The starting design was an antibody Fv that sat against a short helix and the neighbouring loop and strand of its target, a DeoR family transcriptional regulator from Gammaproteobacteria. All structures and binding effects described here were predicted by computation, and none was measured.

Target sequence: MTRQCIQQVHFSKAFIGIDGWQPETGFTGRDMMRTDVVNAVLEKECEAIVLTDSSKFGAVHSYSIGPVERFNRVITDSKIRASDLMYLEHSKLTVHVVDI

Starting design, numbered sequentially along each chain: VH: QVQLQESGPGLVAPSQSLSITCTVSGFELSSNVFNWVRQPPGKGLEWLGMIFSNSYTSYNSALKSRLSISKDNSKSQVFLKMNSLHTDDTARYYCARLVEHDALYWGQGTTLTVSS VL: DIVLTQSPASLSASVGETVTITCRASGNNDDDLAWYQQKQGKSPQLLVYYASKLDDGVPSRFSGSGSGTQYSLKINSLQPDDFGSYYCQHNEGLQITFGGGTKLEIK

The heavy chain covered the helix. Heavy M50 and L98 rested on target A82, heavy V33 on target M86, and heavy F52 across target A82, L85 and E89. Heavy S53 and N54 hydrogen-bonded to target E89, the backbone of heavy S31 to target H90, and heavy D102 to target S83. Heavy Y56 reached the strand at target V97. In the light chain, D32 formed a salt bridge with target R81, and L94 nestled among target I80, A82 and L85. This Fv was the first template, meaning the best design so far, on which each new design was built and against which it was judged.

With heavy S53T/L98I, predicted binding weakened. Heavy S53 had bonded to target E89, and heavy L98 had touched target A82. Both replacements branch next to the backbone, which can make even a conservative substitution awkward to fit. The variant could not be placed reliably on the target, however, so neither could be singled out.

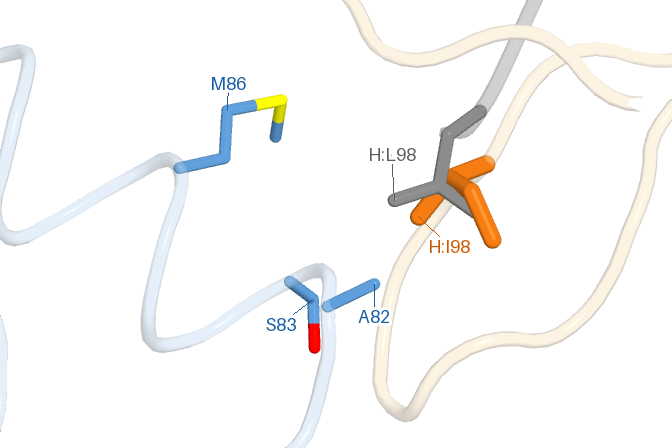
Heavy L98I beside target A82, S83 and M86, with the old side chain in gray, the new one in orange and target residues in blue. In every panel, a dashed line is a polar contact in that particular model; the text follows the consensus of the predictions, so the two can differ.

Under heavy F52Y/light D32L, the computed affinity moved downward. The tyrosine added a hydroxyl to a ring that had lain on target A82, L85 and E89, while the leucine removed the charge that had paired with target R81. Either could have been costly, but no dependable structure emerged to show the new contacts.

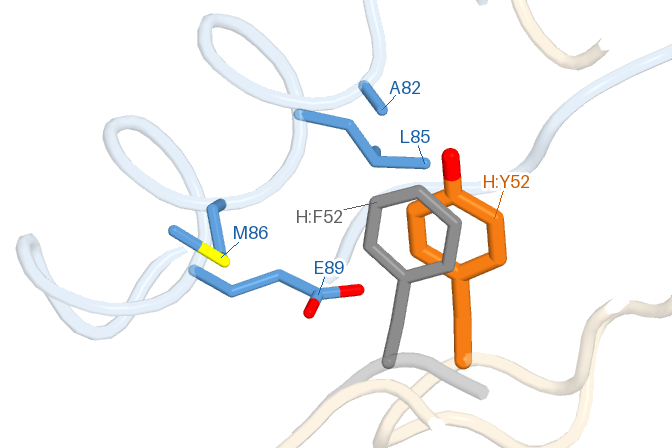
Heavy F52Y beside target A82, L85, M86 and E89.

Swapping in heavy L98M/light L94F left the Fv a much weaker predicted binder. Both leucines had met target A82, and the light one also target I80 and L85. A longer chain and a rigid ring may have fitted this patch poorly despite being hydrophobic, although their placement remained uncertain.

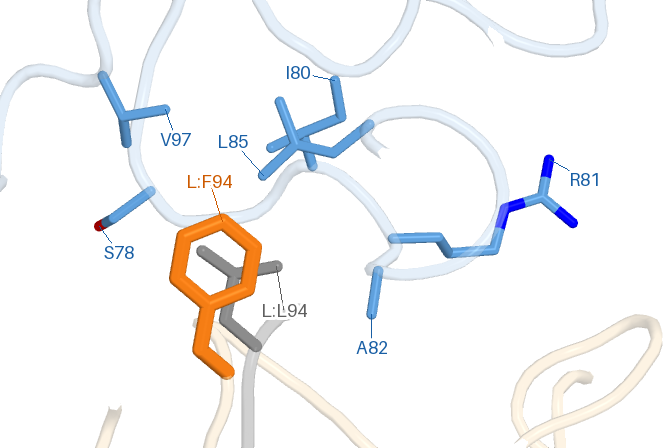
Light L94F among target S78, I80, R81, A82, L85 and V97.

The design bearing light Q95P was predicted to stick far worse than the template. Light Q95 had no lasting contact with the target, and the variant had no trustworthy pose, so contacts did not explain the loss. Proline restricts the backbone and might have distorted the loop that presented light L94.

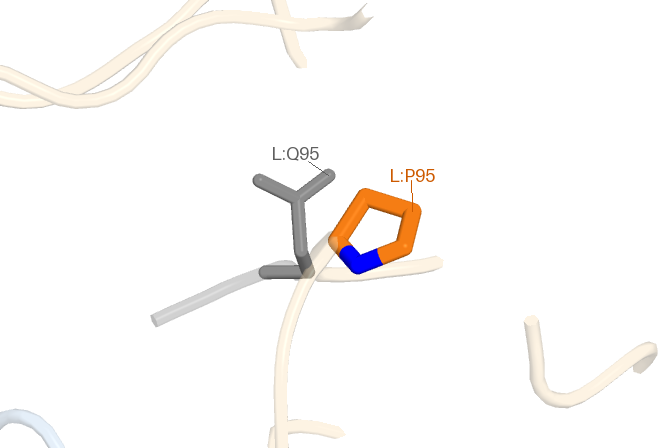
Light Q95P laid onto the earlier design's pose, with no target residue near enough to be drawn.

Per the model, heavy S31N/light G93N greatly impaired recognition of the target. Heavy S31 had bonded to target H90 through its backbone, and light G93 had only grazed target residues S78 to A82. The new complex was too uncertain to show where either asparagine went or which mattered.

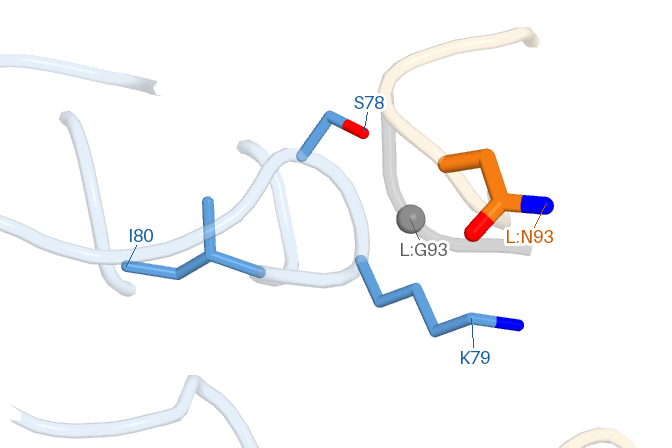
Light G93N next to target S78, K79 and I80.

With light G93R alone, predicted binding weakened sharply. A long, positively charged side chain replaced the glycine that had skimmed the target loop, and no convincing bound arrangement was found. Arginine was unfavorable in this template for reasons the contacts left open, and the starting design stayed in place.

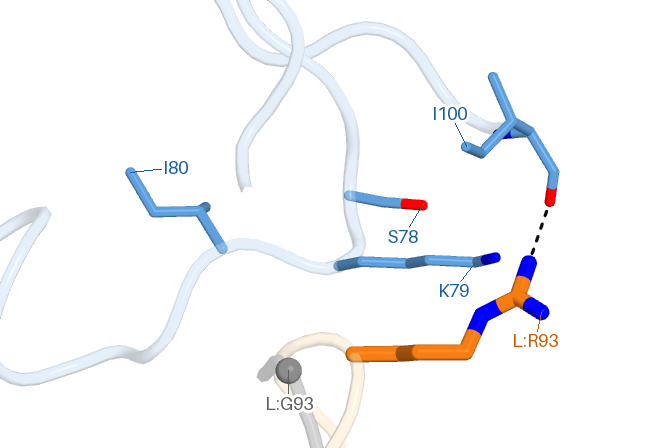
Light G93R near target S78, K79, I80 and I100.

Under heavy S31D/S53A, the computed affinity moved upward. Heavy D31 kept the backbone hydrogen bond to target H90. Heavy A53 gave up the serine's side-chain bond to target E89, but retained the backbone bond and now packed against that glutamate. The hydroxyl therefore seemed dispensable, though the gain could not be assigned to either substitution. Both entered the template.

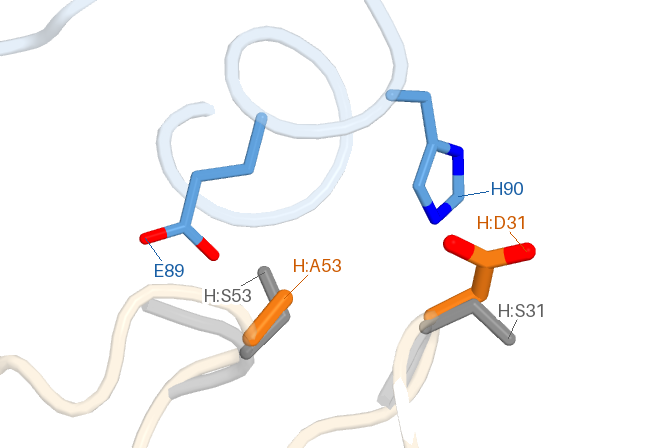
Heavy S53A and S31D with target E89 and H90.

Swapping in heavy N54Q made the Fv a much stronger predicted binder. The asparagine had engaged only target E89. Glutamine lost the side-chain bond to that residue, kept the backbone bond and the packing, and added hydrogen bonds to the backbone of target L93 and V95. One extra methylene apparently carried the amide far enough to reach the main chain beyond the helix. Elsewhere, heavy Y56 gained a hydrogen bond to target D99 and heavy D102 a salt bridge with target R81, while light D32 lost its packing on that arginine. This design became the template.

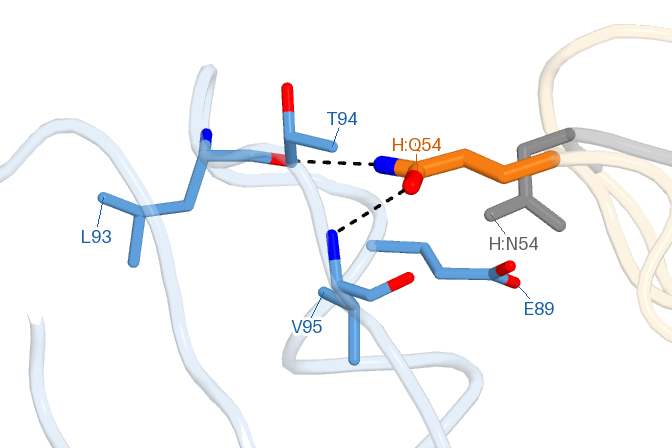
Heavy N54Q with target E89, L93, T94 and V95.

The design bearing heavy M50F was expected to hold the target far less well than the template. Methionine had rested on target A82, whereas the phenylalanine variant could not be positioned with confidence. Several Fv side chains converged on that small alanine, so a broad, stiff ring may have lacked room where a flexible chain had fitted.

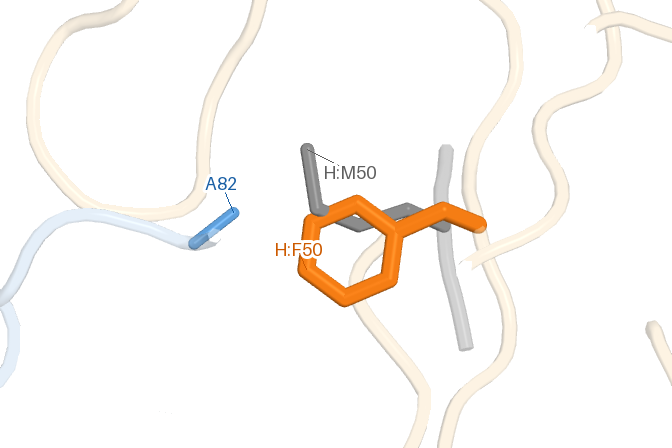
Heavy M50F beside target A82.

Per the model, heavy E100Y/D102W severely impaired recognition. Heavy E100 had merely brushed target Y87, but heavy D102 had supplied a salt bridge to target R81 and hydrogen bonds to target S83. Bulky, uncharged tryptophan could not have reproduced that arrangement. This was a plausible cause, although no reliable structure supported it and the tyrosine might have contributed.

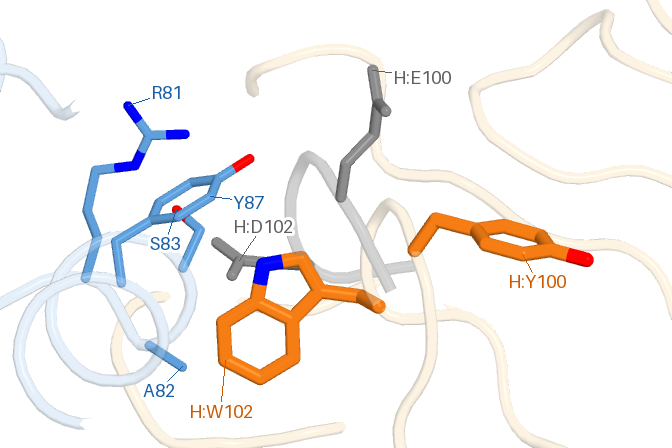
Heavy D102W and E100Y with target R81, A82, S83 and Y87.

With light G93L, modelled binding weakened. In the current template, the glycine had formed a backbone-to-backbone hydrogen bond with target A82. Leucine lost that bond and leaned on target K79 instead, suggesting that nonpolar contact with the lysine was not enough to repay the loss.

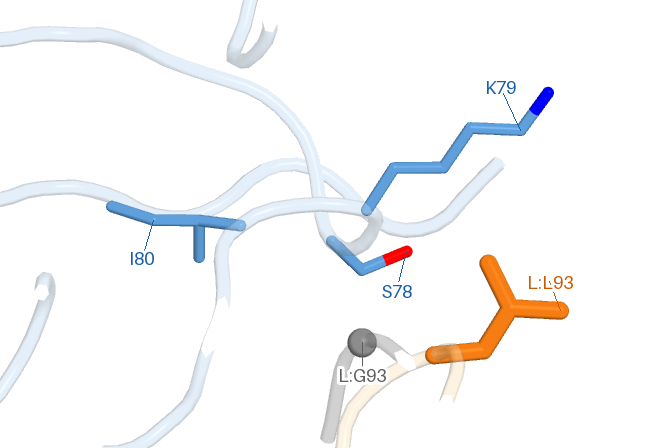
Light G93L next to target S78, K79 and I80.

Under heavy Q54R, the predicted affinity fell. Arginine still packed against target E89 and bonded to the backbone of target E89, S91 and L93. However, the bond to target V95 disappeared, as did the one from its own backbone to target E89 and the one between light G93 and target A82. Glutamine's amide can both donate and accept hydrogen bonds, which probably suited this stretch of main chain better than a longer side chain that only donates.

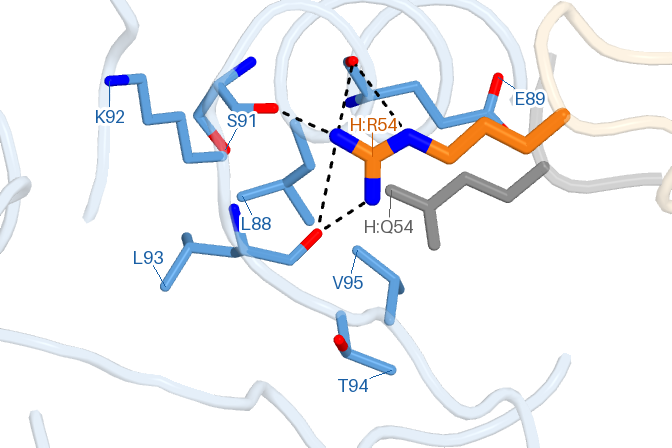
Heavy Q54R with target L88, E89 and S91 through V95.

Swapping in heavy V33Y/light L94R produced a far weaker predicted binder. Heavy V33 had touched target M86, and light L94 had covered target S78, I80, A82 and L85. The design enlarged one hydrophobic contact residue and put a charge on the other. Either change might have disrupted the fit, but the complex was too poorly defined to tell.

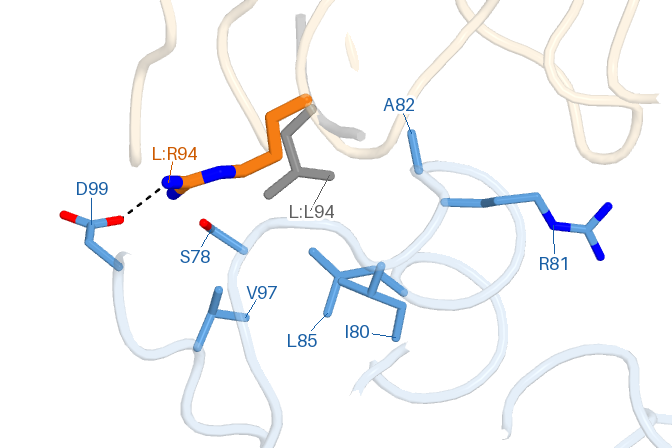
Light L94R among target S78, I80, R81, A82, L85, V97 and D99.

The design bearing heavy E100M/light G93R was predicted to stick better than the template. Where glutamate had hardly reached target Y87, methionine lay against both target M86 and Y87, a suitable surface for a flexible nonpolar chain. Light R93 exchanged the glycine's bond to target A82 for packing on target K79 and a hydrogen bond to that lysine's backbone. Heavy F52 and L98 gained contact with target M86, heavy M50 and L98 left target A82, and heavy D102 lost its bond to the backbone of target S83.

Both substitutions were carried forward. Light G93R had been strongly unfavorable alone in the starting design, so its effect may have depended on heavy M100 or on the intervening substitutions. No design isolated the methionine's share.

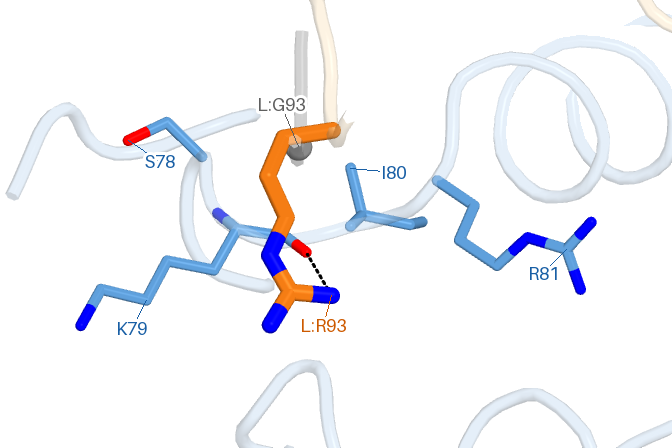
Light G93R with target S78, K79, I80 and R81.

With heavy D102S/light L94V, computed binding weakened greatly. Serine lost the salt bridge to target R81 and only skimmed target A82 and S83. Valine touched target I80 and made a backbone hydrogen bond with it, but gave up target S78, A82 and L85. Heavy M100 also came off target M86 and Y87. Packing gained elsewhere on target A82 and V95 evidently did not compensate for shortening both side chains.

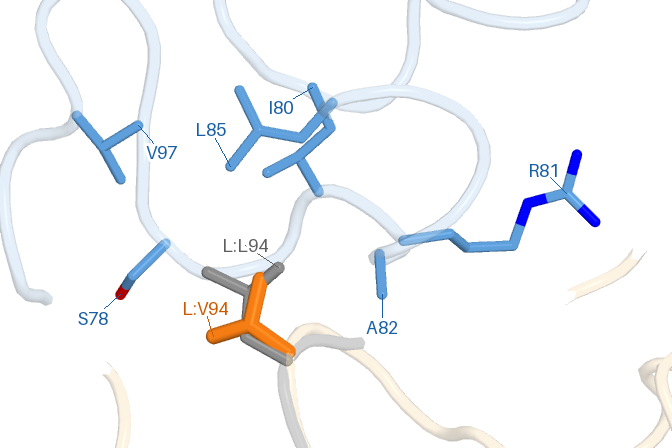
Light L94V among target S78, I80, R81, A82, L85 and V97.

Under heavy H101Y/light E92Y, the modelled affinity declined. Neither position held a persistent target contact before or after, so the effect was presumably indirect. Heavy D102 regained hydrogen bonds to target S83 and heavy L98 returned to target A82, but heavy F52 lost target M86, and heavy M100 lost both target M86 and Y87.

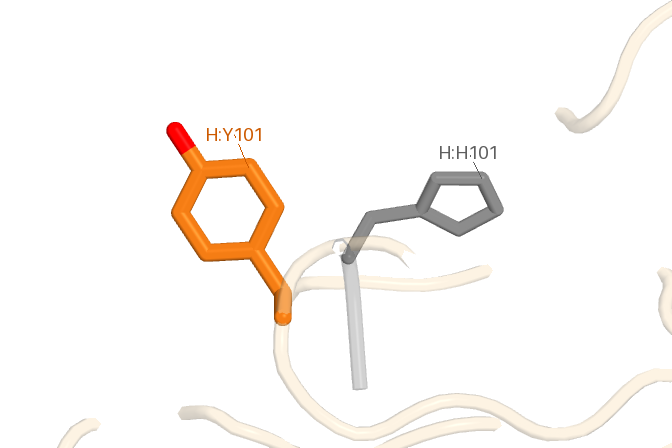
Heavy H101Y, with no target residue close enough to be drawn.

Swapping in light L94M left the Fv a weaker predicted binder. Methionine preserved the contacts with target S78, I80 and A82 but missed target L85, and renewed bonds between heavy D102 and target S83 did not make up the difference. This single substitution suggested that leucine's forked tip mattered in addition to its hydrophobicity.

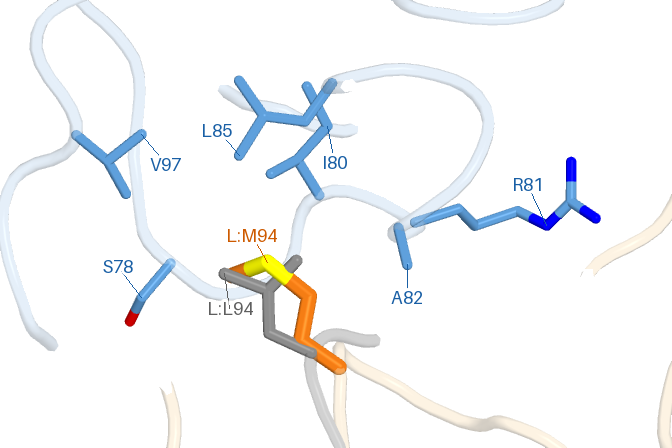
Light L94M among target S78, I80, R81, A82, L85 and V97.

The design bearing light E92Y/L94V was expected to stick less well than the template. Light position 92 again had no stable contact with the target. The shorter valine only grazed target S78, I80 and A82 and no longer reached target L85, making lost packing the likelier explanation, though the two substitutions were not separated.

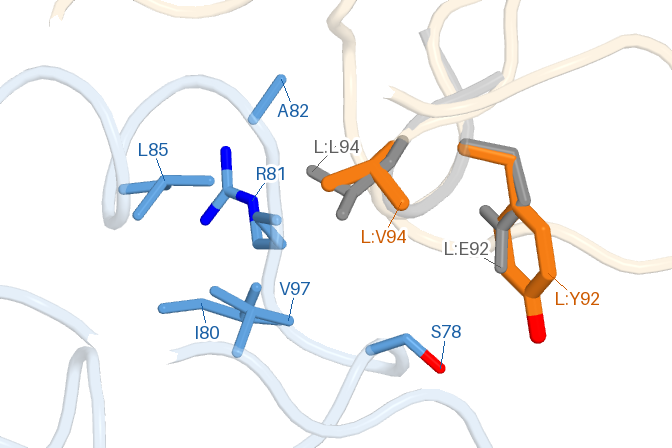
Light L94V and E92Y with target S78, I80, R81, A82, L85 and V97.

The best design overall carried heavy S31D/S53A/N54Q/E100M and light G93R. It was predicted to bind far better than the starting Fv, and its interface was modelled with confidence.

Final design: VH: QVQLQESGPGLVAPSQSLSITCTVSGFELSDNVFNWVRQPPGKGLEWLGMIFAQSYTSYNSALKSRLSISKDNSKSQVFLKMNSLHTDDTARYYCARLVMHDALYWGQGTTLTVSS VL: DIVLTQSPASLSASVGETVTITCRASGNNDDDLAWYQQKQGKSPQLLVYYASKLDDGVPSRFSGSGSGTQYSLKINSLQPDDFGSYYCQHNERLQITFGGGTKLEIK

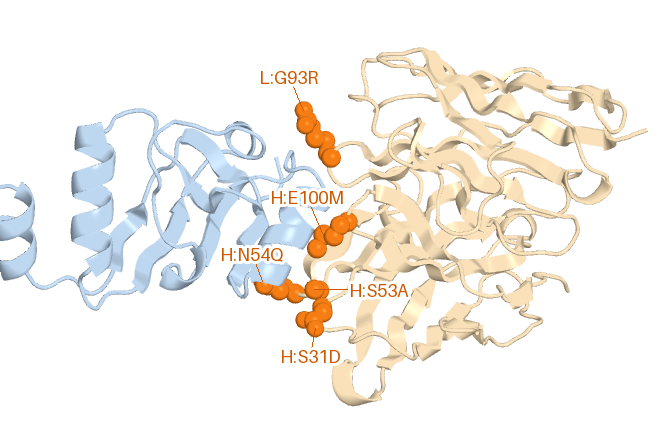
The whole final complex, with the target in pale blue, the Fv in pale orange and the side chains that differ from the start as orange spheres.

The predictions favored a binder that covered the target's helix with closely fitting nonpolar side chains and secured its edges with polar ones. The clearest single gain was glutamine at heavy 54, whose amide reached the backbone of target L93 and V95 and outperformed both asparagine and arginine. The nonpolar centre called for leucine at light 94 against target I80, A82 and L85, with heavy F52 along the helix and heavy V33, L98 and M100 around target M86, the methionine also covering target Y87. At the edges, the favored design had aspartates at heavy 102 and light 32 for target R81, a small alanine at heavy 53 against target E89, and heavy Y56 on target V97 and D99. Arginine at light 93 engaged target K79, but was favored only alongside the other retained substitutions.

The predictions argued against an aromatic ring at heavy 50, proline at light 95 and every tested replacement of light L94. Designs that removed either acidic partner of target R81 or introduced large aromatic residues also fared worse, although most of that evidence came from paired substitutions.